Mutating a minibinder against 4-coumarate–CoA ligase

The target is 4-coumarate–CoA ligase from Mesangiospermae, possibly a single domain of the enzyme.

Target sequence: MGQTKFLHASCMVQVPPAELEHLLQTHPNIIEAAVVPYPNEEAGQVPVAFVVRLLDSTVSESQLMEFVAQQVAPYKRIHHVLFVNSIQKNAAGKILRKDLVRLATLKINSKL

Starting binder sequence: DEDEEEDVEFFYELAARVLRRSRSRRAREAVVAFLRWLPEDEGMSEESVQRIYDRLDREFGLAQ

Backbone model:
């Protein structure tokens, strides 16, 4: 029962990764999407999306962010879109979203 | 040791970095919400996440 203290802390609404993943997958230029929560000191917990585009697509980060923003409440709006060639899965075929958080941290901080 | 211990250190540092940049209620709540998410989806054990929380709470004061 080691979770009691932070289970009783003031709640923020959690980001719903599956809802955002399904929404992104409705876009005709997206092959696959995975969404993870990411902590941000200014904005709070924010969604970050990993997206595999169709090869010939020119869809941009800002276009996908706007596509989602028009369809969800403000706290569900995607903060970053990271384009990747594939989304890594374990041997069982499951996305390990903590590994995507690690990757997001590296990509966001790698600018310098 | 195990890959989980590497994850404990990594996610501790991620959360601590957020709290060093801001001690606001929003930053603290973002960290707590992120830690509550980590054991979902077969990520980290609840025991390991509790260790991260306890260390952060001691260092930054996450509990009210």
């Amino acid at each position: 029962m080691g979770q009691t203290k932070f289970l009783h802390a003031s709640c923020m609404v959690q980001v719903p990764p599956a809802e955002l993943e399904h929404l992104l997958q409705t876009h005709p230029n997206i092959i696959e999407a995975a969404v993870v929560p990411y902590p941000n000191e200014e904005a709070g917990q924010v969604p970050v999306a990993f997206v595999v585009r169709l090869l010939d697509s020119t869809v941009s980060e800002s276009q996908l962010m706007e596509f989602v923003a028009q369809q969800v409440a403000p706290y569900k709006r995607i903060h970053h879109v990271l384009f990747v060639n594939s989304i890594q899965k374990n041997a069982a075929g499951k996305i390990l979203r903590k590994d995507l958080v690690r990757l997001a941290t590296l990509k966001i901080n790698s600018k310098l | 040791d195990e890959d989980e211990e590497e994850d404990v250190e990594f996610f501790y540092e991620l959360a601590a970095r957020v709290l060093r940049r801001s001690r606001s209620r929003r930053a603290r709540e973002a960290v707590v919400a992120f830690l509550r998410w980590l054991p979902e989806d077969e990520g980290m054990s609840e025991e390991s996440v509790q260790r991260i929380y306890d260390r952060l709470d001691r260092e930054f004061g996450l509990a009210q």

All structures, and all verdicts on whether a mutation strengthens, weakens or preserves binding, are computed rather than measured.

1. The starting design is the first running best, and Arg28Lys and Glu29Ala alter its helix 2. Arg28 has no steady partner on the target, while Glu29 rests against target Met12. The variant ranks worse and is set aside. Neither new residue holds a target contact, and binder Ser22 separates from target Glu41. Shortening residue 29 may remove useful packing, although its effect cannot be separated from that of Arg28Lys.

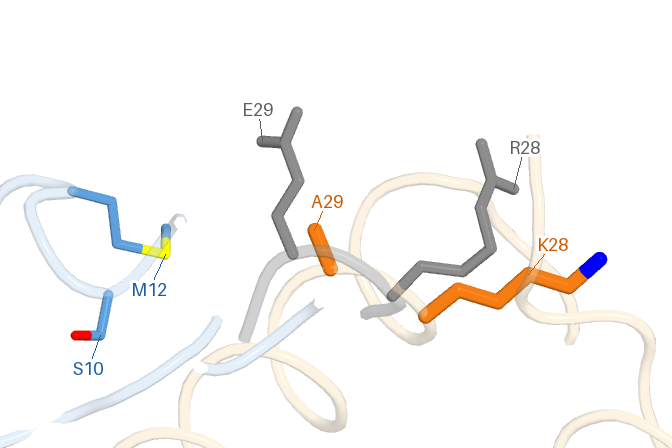
Glu29Ala and Arg28Lys near target Ser10 and Met12, with old side chains in gray, new ones in orange and target residues in blue. In every panel, a dashed line is a polar contact in that particular model; some don't hold up in repeat predictions, and the text doesn't count them.

2. Phe11Tyr adds a hydroxyl to a helix 1 ring that lies against target Lys98, Val101 and Arg102. Predicted affinity decreases sharply, so phenylalanine stays. The model cannot place the variant reliably. Valine and the hydrocarbon stems of lysine and arginine suit a nonpolar ring, and a hydroxyl may be crowded or left without a hydrogen-bond partner among them.

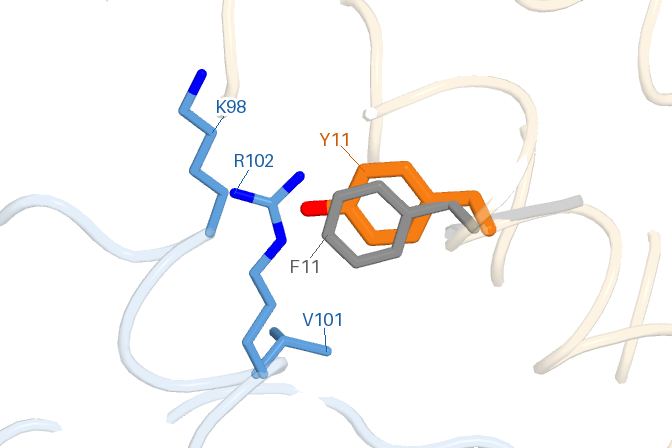
Phe11Tyr with target Lys98, Val101 and Arg102.

3. Leu35Tyr replaces a helix 2 leucine that only grazes target Phe6. The predicted effect is strongly negative, and the mutation is dropped. No dependable binding geometry emerges, and so faint an original contact does not explain the loss. The larger ring might disturb the binder's own packing.

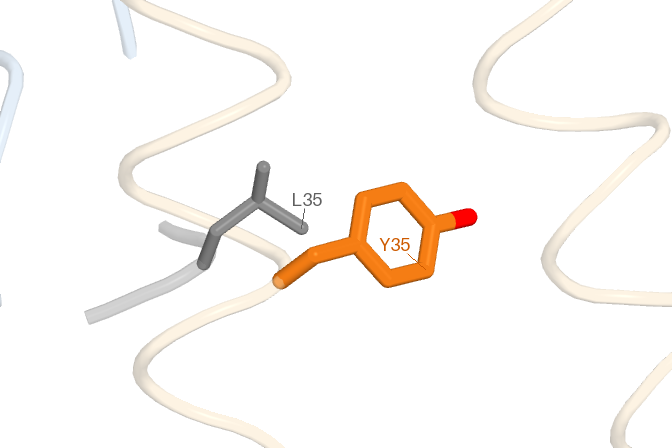
Leu35Tyr, with no target residue near enough to be drawn.

4. Phe34Tyr in helix 2 is paired with Tyr53Ile in helix 3. Phe34 touches target Pro39 and Val101, and Tyr53 meets target Phe6. By the model, this variant is far less likely to bind, and it is discarded. Its position on the target is uncertain. A hydroxyl on a nonpolar surface, the loss of an aromatic partner for target Phe6, or both could be responsible.

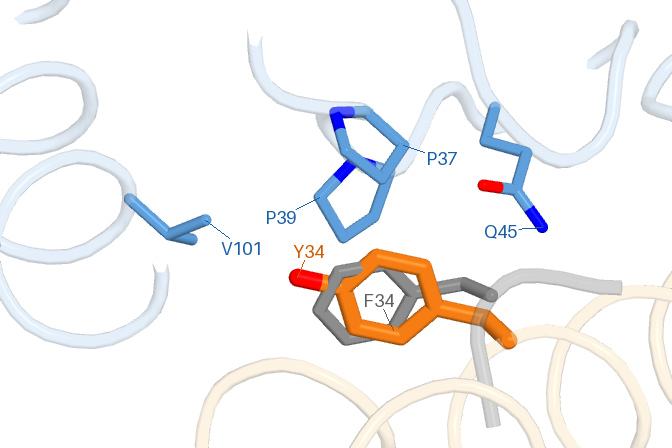
Phe34Tyr with target Pro37, Pro39, Gln45 and Val101.

5. Arg25Thr and Glu42Gln each remove a charge from helix 2. Arg25 makes no lasting target contact, whereas binder Glu42 forms a salt bridge with target Lys94. The variant ranks far worse, leaving the running best unchanged. Thr25 stays unengaged, while Gln42 lies against target Arg97 and Lys98 and hydrogen-bonds to their backbone. Contacts with target Gly44 and Met12 disappear. This basic patch may prefer a negative charge, though Arg25Thr could contribute.

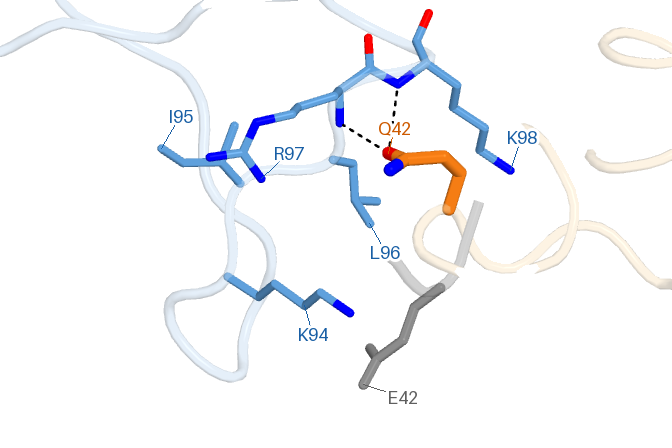
Glu42Gln with target Lys94, Arg97 and Lys98.

6. Ala30Leu and Phe34Trp enlarge two helix 2 residues. Ala30 sits against target Gly44, and Phe34 against target Pro39 and Val101. Predicted affinity is about the same, and neither mutation is kept. Leu30 retains target Gly44 and hydrogen-bonds through its backbone to target Gln45. Trp34 contacts target Pro37, Pro39 and Gln45 and hydrogen-bonds to the Pro37 backbone. However, binder Arg26 releases target Glu42, Ala43 and Gly44, so gains and losses may cancel.

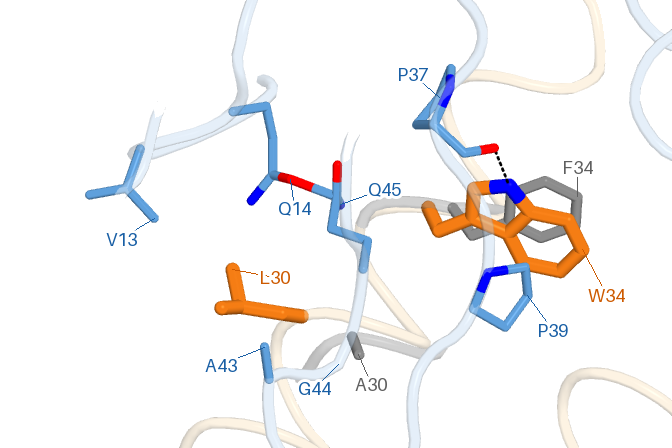
Phe34Trp and Ala30Leu with target Pro37, Pro39, Gly44 and Gln45.

7. Glu6Leu and Leu14Phe both lie in helix 1. Glu6 forms a salt bridge with target Arg102, and Leu14 touches target Tyr38 and Pro39. The pair is expected to hurt binding and is not retained. Leu6 finds no steady partner. Phe14 keeps the leucine's contacts and reaches target Thr105, but binder Val18 leaves target Pro39. The larger ring may displace its neighbor, and the missing salt bridge may also matter.

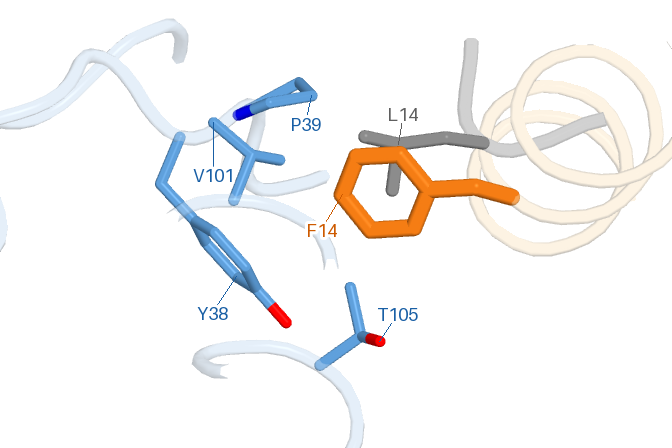
Leu14Phe with target Tyr38, Pro39, Val101 and Thr105.

8. Ala30Gly removes the helix 2 methyl group that rests on target Gly44. Predicted affinity increases, and the variant becomes the running best. Gly30 only brushes target Gly44 and Gln45, while binder Phe34 gains target Pro37. Binder Arg26 and Gln50 lose target Gly44 and Phe6, respectively. Glycine usually destabilizes a helix, but here it may let Phe34 settle more snugly. Small size is not a strict requirement, since leucine is tolerated alongside Trp34.

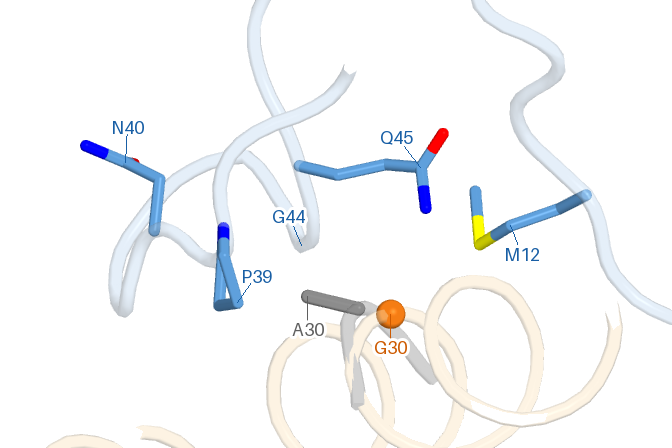
Ala30Gly with target Pro39, Gly44 and Gln45.

9. Phe10Leu in helix 1 accompanies Arg36Asn and Leu38Ile in helix 2. Phe10 covers target Arg102 and Thr105, Arg36 hydrogen-bonds to the backbone of target Leu7, and Leu38 skims target Lys98. The variant ranks far worse than the running best and is dropped. Leu10 reaches only target Arg102, Asn36 shifts to target Lys5 and Phe6, and Ile38 has no steady contact. Binder Asp41 also loses target Arg97. Reduced coverage at position 10 is one plausible cause among several.

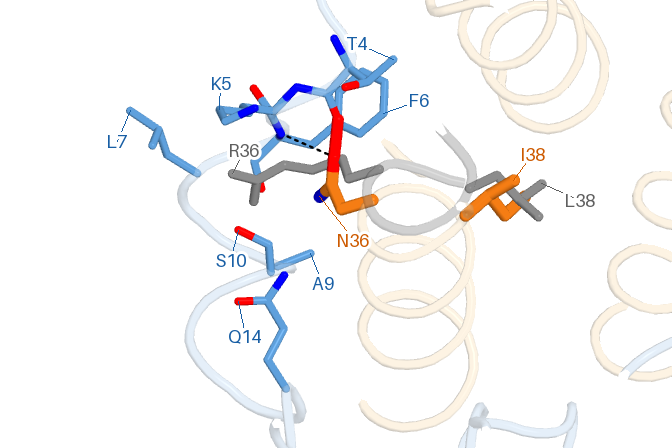
Arg36Asn and Leu38Ile with target Lys5, Phe6 and Leu7.

10. Asp7Glu and Phe10Ala in helix 1 are combined with Ala27Glu in helix 2. Asp7 forms salt bridges with target Lys98 and Arg102, Phe10 lies over target Arg102 and Thr105, and Ala27 touches target Glu41. Predicted affinity decreases greatly, and none is kept. Glu7 preserves the bridges but approaches target Asp99, Glu27 meets target Glu41, and Ala10 scarcely reaches target Arg102. Repulsion between like charges and lost aromatic packing could both contribute.

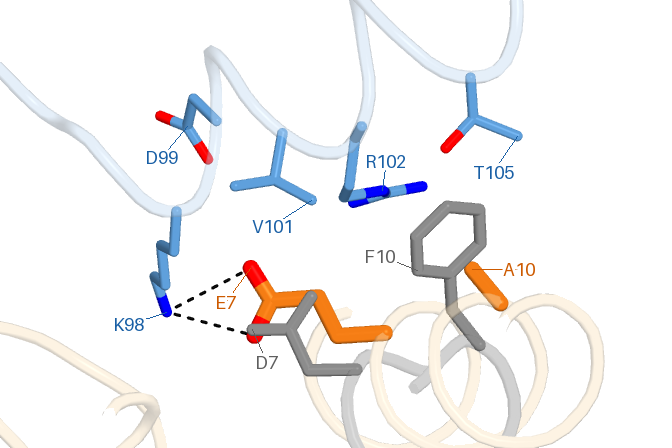
Asp7Glu and Phe10Ala with target Lys98, Asp99, Arg102 and Thr105.

11. Phe10His, Leu35Trp and Tyr53Arg change helices 1, 2 and 3 in turn. Phe10 contacts target Arg102 and Thr105, Leu35 now has no stable target partner, and Tyr53 lies against target Phe6 and Leu7. The model finds binding far less likely, and the running best stands. With no trustworthy placement, the new contacts are unknown. Polar replacements for two packing rings may be costly, and a bulky residue 35 is also suspect, given Leu35Tyr.

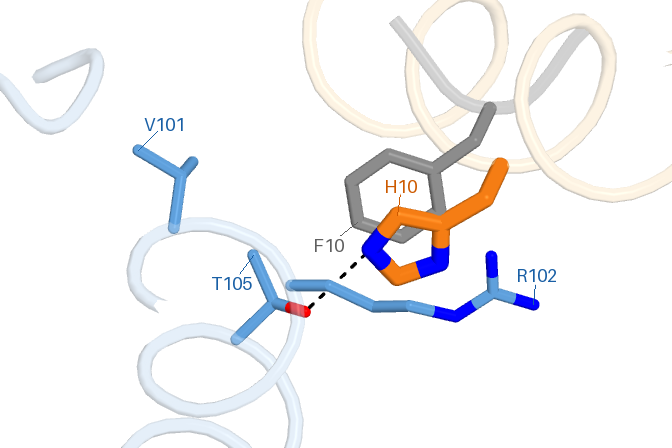
Phe10His with target Val101, Arg102 and Thr105.

12. Leu14Phe, Arg26Phe and Glu46Gln likewise span the three helices. Leu14 meets target Tyr38 and Pro39, Arg26 meets target Glu42 and Ala43, and Glu46 has no persistent contact. The predicted effect is strongly negative, so all are discarded. Phe14 again adds target Thr105, Phe26 moves to target Met12, and binder Glu42 loses its packing against target Lys94. Arginine probably suits the acidic target loop better, although Leu14Phe, shared with variant 7, may also be at fault.

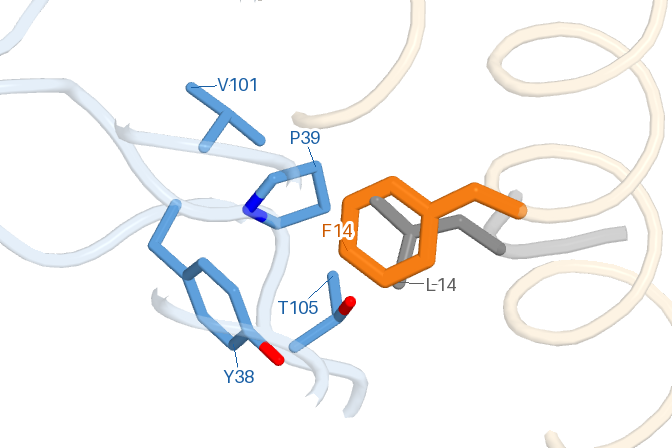
Leu14Phe with target Tyr38, Pro39, Val101 and Thr105.

13. Phe11Val shrinks the helix 1 side chain that now touches target Lys98 and Val101. The variant ranks worse and is set aside. Val11 makes no steady target contact, and binder Phe10 picks up target Val101, apparently without compensating. Together with Phe11Tyr, this suggests that the site needs both the reach of a ring and a nonpolar tip.

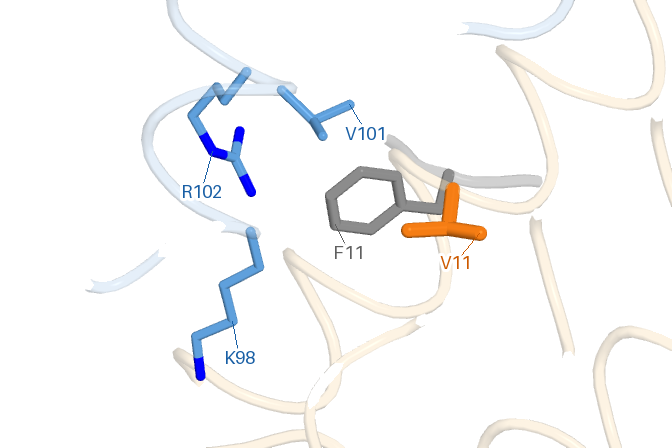
Phe11Val with target Lys98, Val101 and Arg102.

14. Asp7Glu in helix 1 is paired with Phe34Tyr in helix 2. Asp7 bridges to target Lys98 and Arg102, while Phe34 nestles among target Pro37, Pro39 and Val101. The combination is expected to hurt badly and is dropped. Glu7 loses target Arg102 and lies near the negative charge of target Asp99, and Tyr34 loses target Val101. Each mutation has now appeared in two much poorer variants, but neither is tested alone, so the blame cannot be divided.

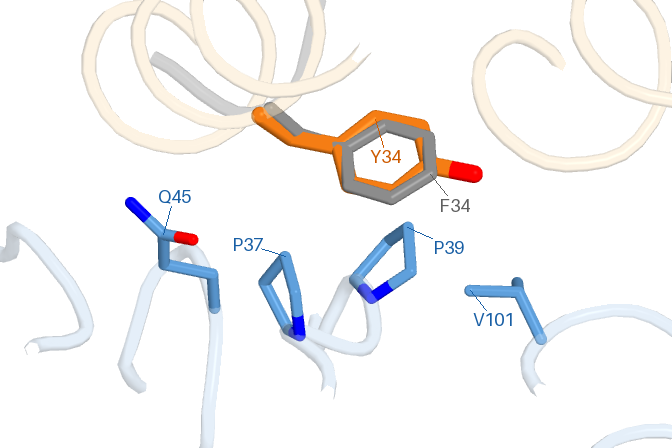
Phe34Tyr with target Pro37, Pro39, Gln45 and Val101.

15. Ser22Val, in the loop after helix 1, joins Arg26Phe and Glu42Trp in helix 2. Ser22 lightly touches target Glu41, Arg26 lies along target Glu42 and Ala43, and the binder's own Glu42 forms a salt bridge with target Lys94. Predicted affinity decreases steeply, and the running best is unchanged. The model settles on no reliable arrangement. Replacing charged residues with aromatic ones plausibly spoils the match to both the acidic loop and the basic patch.

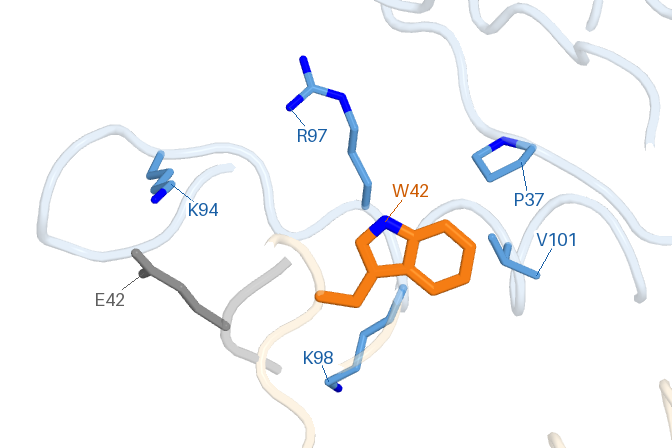
Glu42Trp, with the variant laid onto the earlier design's pose, near target Lys94, Arg97 and Lys98.

16. Glu6Ala and Pro39Val alter helices 1 and 2. Glu6 by now only grazes target Arg102, and binder Pro39 has no regular target contact. The predicted effect is positive, and both mutations enter the running best. The Ala6 backbone hydrogen-bonds to target Arg102, and Val39 meets target Phe6. Binder Val32 gains target Ala9 and binder Trp37 gains target Lys98, while binder Glu42 replaces binder Asp41 at the backbone of target Arg97. Added nonpolar packing and more regular helices may explain the gain, but neither mutation can be credited alone.

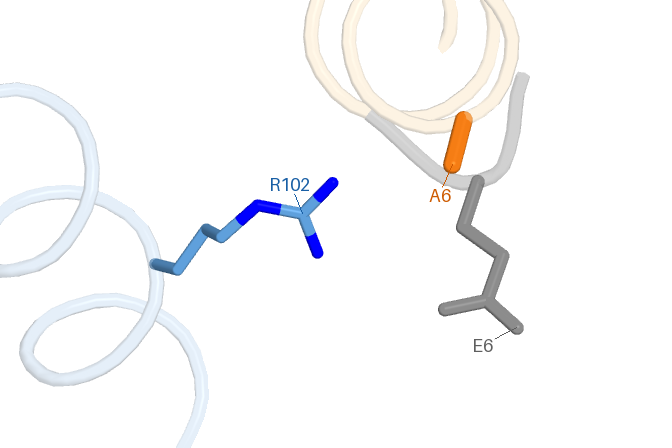
Glu6Ala with target Arg102.

17. Val18Thr exchanges a methyl for a hydroxyl in helix 1, where valine touches target Pro39 and Glu41. The variant ranks about level with the running best and is not adopted. Thr18 keeps those contacts and adds target Asn40. The two side chains have similar shapes, which may matter more than polarity beside this partly polar loop.

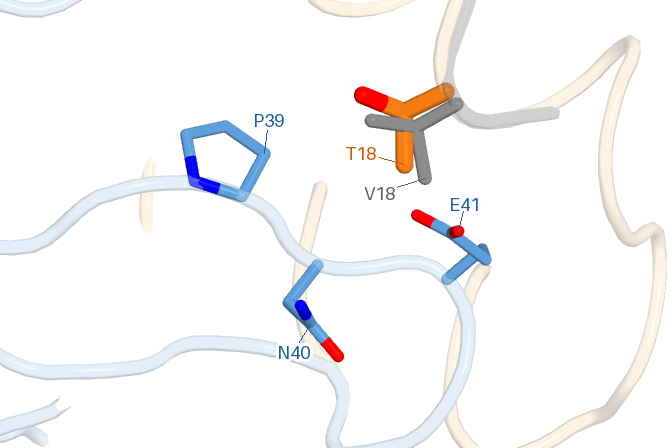
Val18Thr with target Pro39, Asn40 and Glu41.

18. Asp1Ser and Ala63Ser change the binder's terminal loops, and Ala15Leu changes helix 1. None of the original residues consistently touches the target. The variant is more likely to bind, by the model, and becomes the running best. Leu15 reaches target Pro39, Ser63 meets target Thr4, and Ser1 remains free. Binder Met44 gains target Lys98, while binder Leu14 loses target Tyr38. Leucine may usefully extend the nonpolar cover over the proline, though the serines could share the credit.

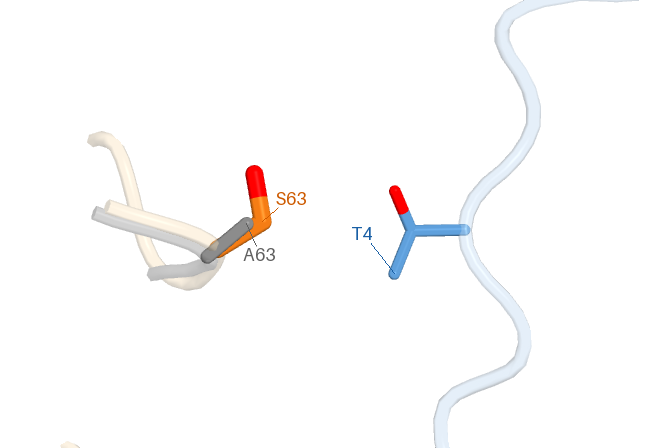
Ala63Ser with target Thr4.

19. Arg21Gln in helix 1 is paired with Asp41Glu in helix 2. Arg21 forms a salt bridge with target Glu41, and binder Asp41 just reaches target Lys94. Predicted affinity is essentially unchanged, and neither mutation is carried forward. Gln21 still lies against target Glu41 without the charge pairing, and the binder's new Glu41 remains at the fringe of target Lys94. The salt bridge therefore seems dispensable, unless the second mutation masks its loss.

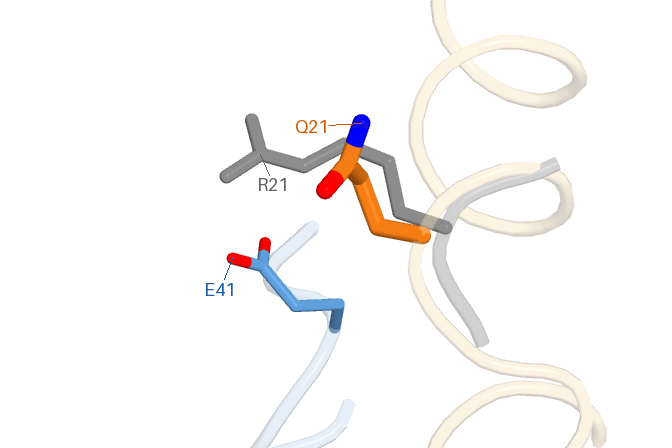
Arg21Gln with target Glu41.

The best design overall is variant 18, which carries Asp1Ser, Glu6Ala, Ala15Leu, Ala30Gly, Pro39Val and Ala63Ser. It ranks far better than the starting design, and its interface is predicted with confidence.

Final binder sequence: SEDEEADVEFFYELLARVLRRSRSRRAREGVVAFLRWLVEDEGMSEESVQRIYDRLDREFGLSQ

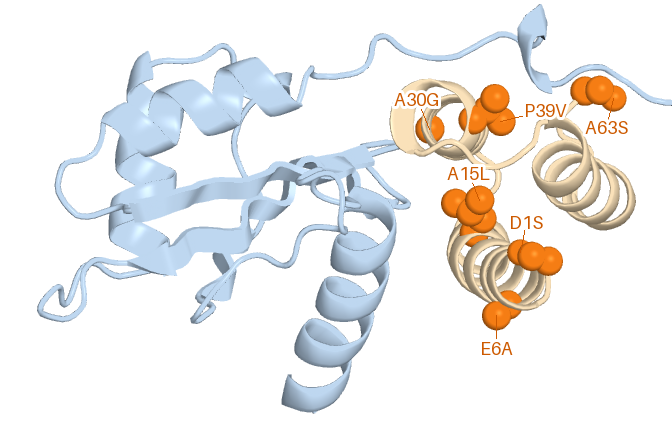
The whole final complex, with the target in pale blue, the binder in pale orange and side chains that differ from the start as orange spheres.

The predictions favor a binder with a nonpolar, largely aromatic center. Binder Phe10, Phe11, Phe34 and Trp37 cover target Pro37, Pro39 and the helix face from Arg97 to Thr105, with binder Leu14 and Leu15 adding to the cover on target Pro39. The evidence is clearest at binder position 11, where phenylalanine outranks both tyrosine and valine. A second cluster, including binder Leu35, Val39, Val49 and Tyr53, surrounds target Phe6. Glycine is favored at binder position 30, while Ala6 with Val39, and Leu15 with the two serines, are supported only as groups.

Around this center, the predictions favor complementary charge: binder Asp7 and Glu42 beside the target's basic patch, and binder Arg26 beside its acidic loop. Binder positions 18 and 21 appear to accept neutral polar residues. The changes to avoid most clearly are a hydroxylated or shortened side chain at binder position 11 and tyrosine at 35. Combined mutations also argue, less firmly, against glutamate at binder positions 7 or 27, smaller residues at 10, phenylalanine at 14 or 26, tyrosine at 34, and losing the charge at 42 or the ring at 53.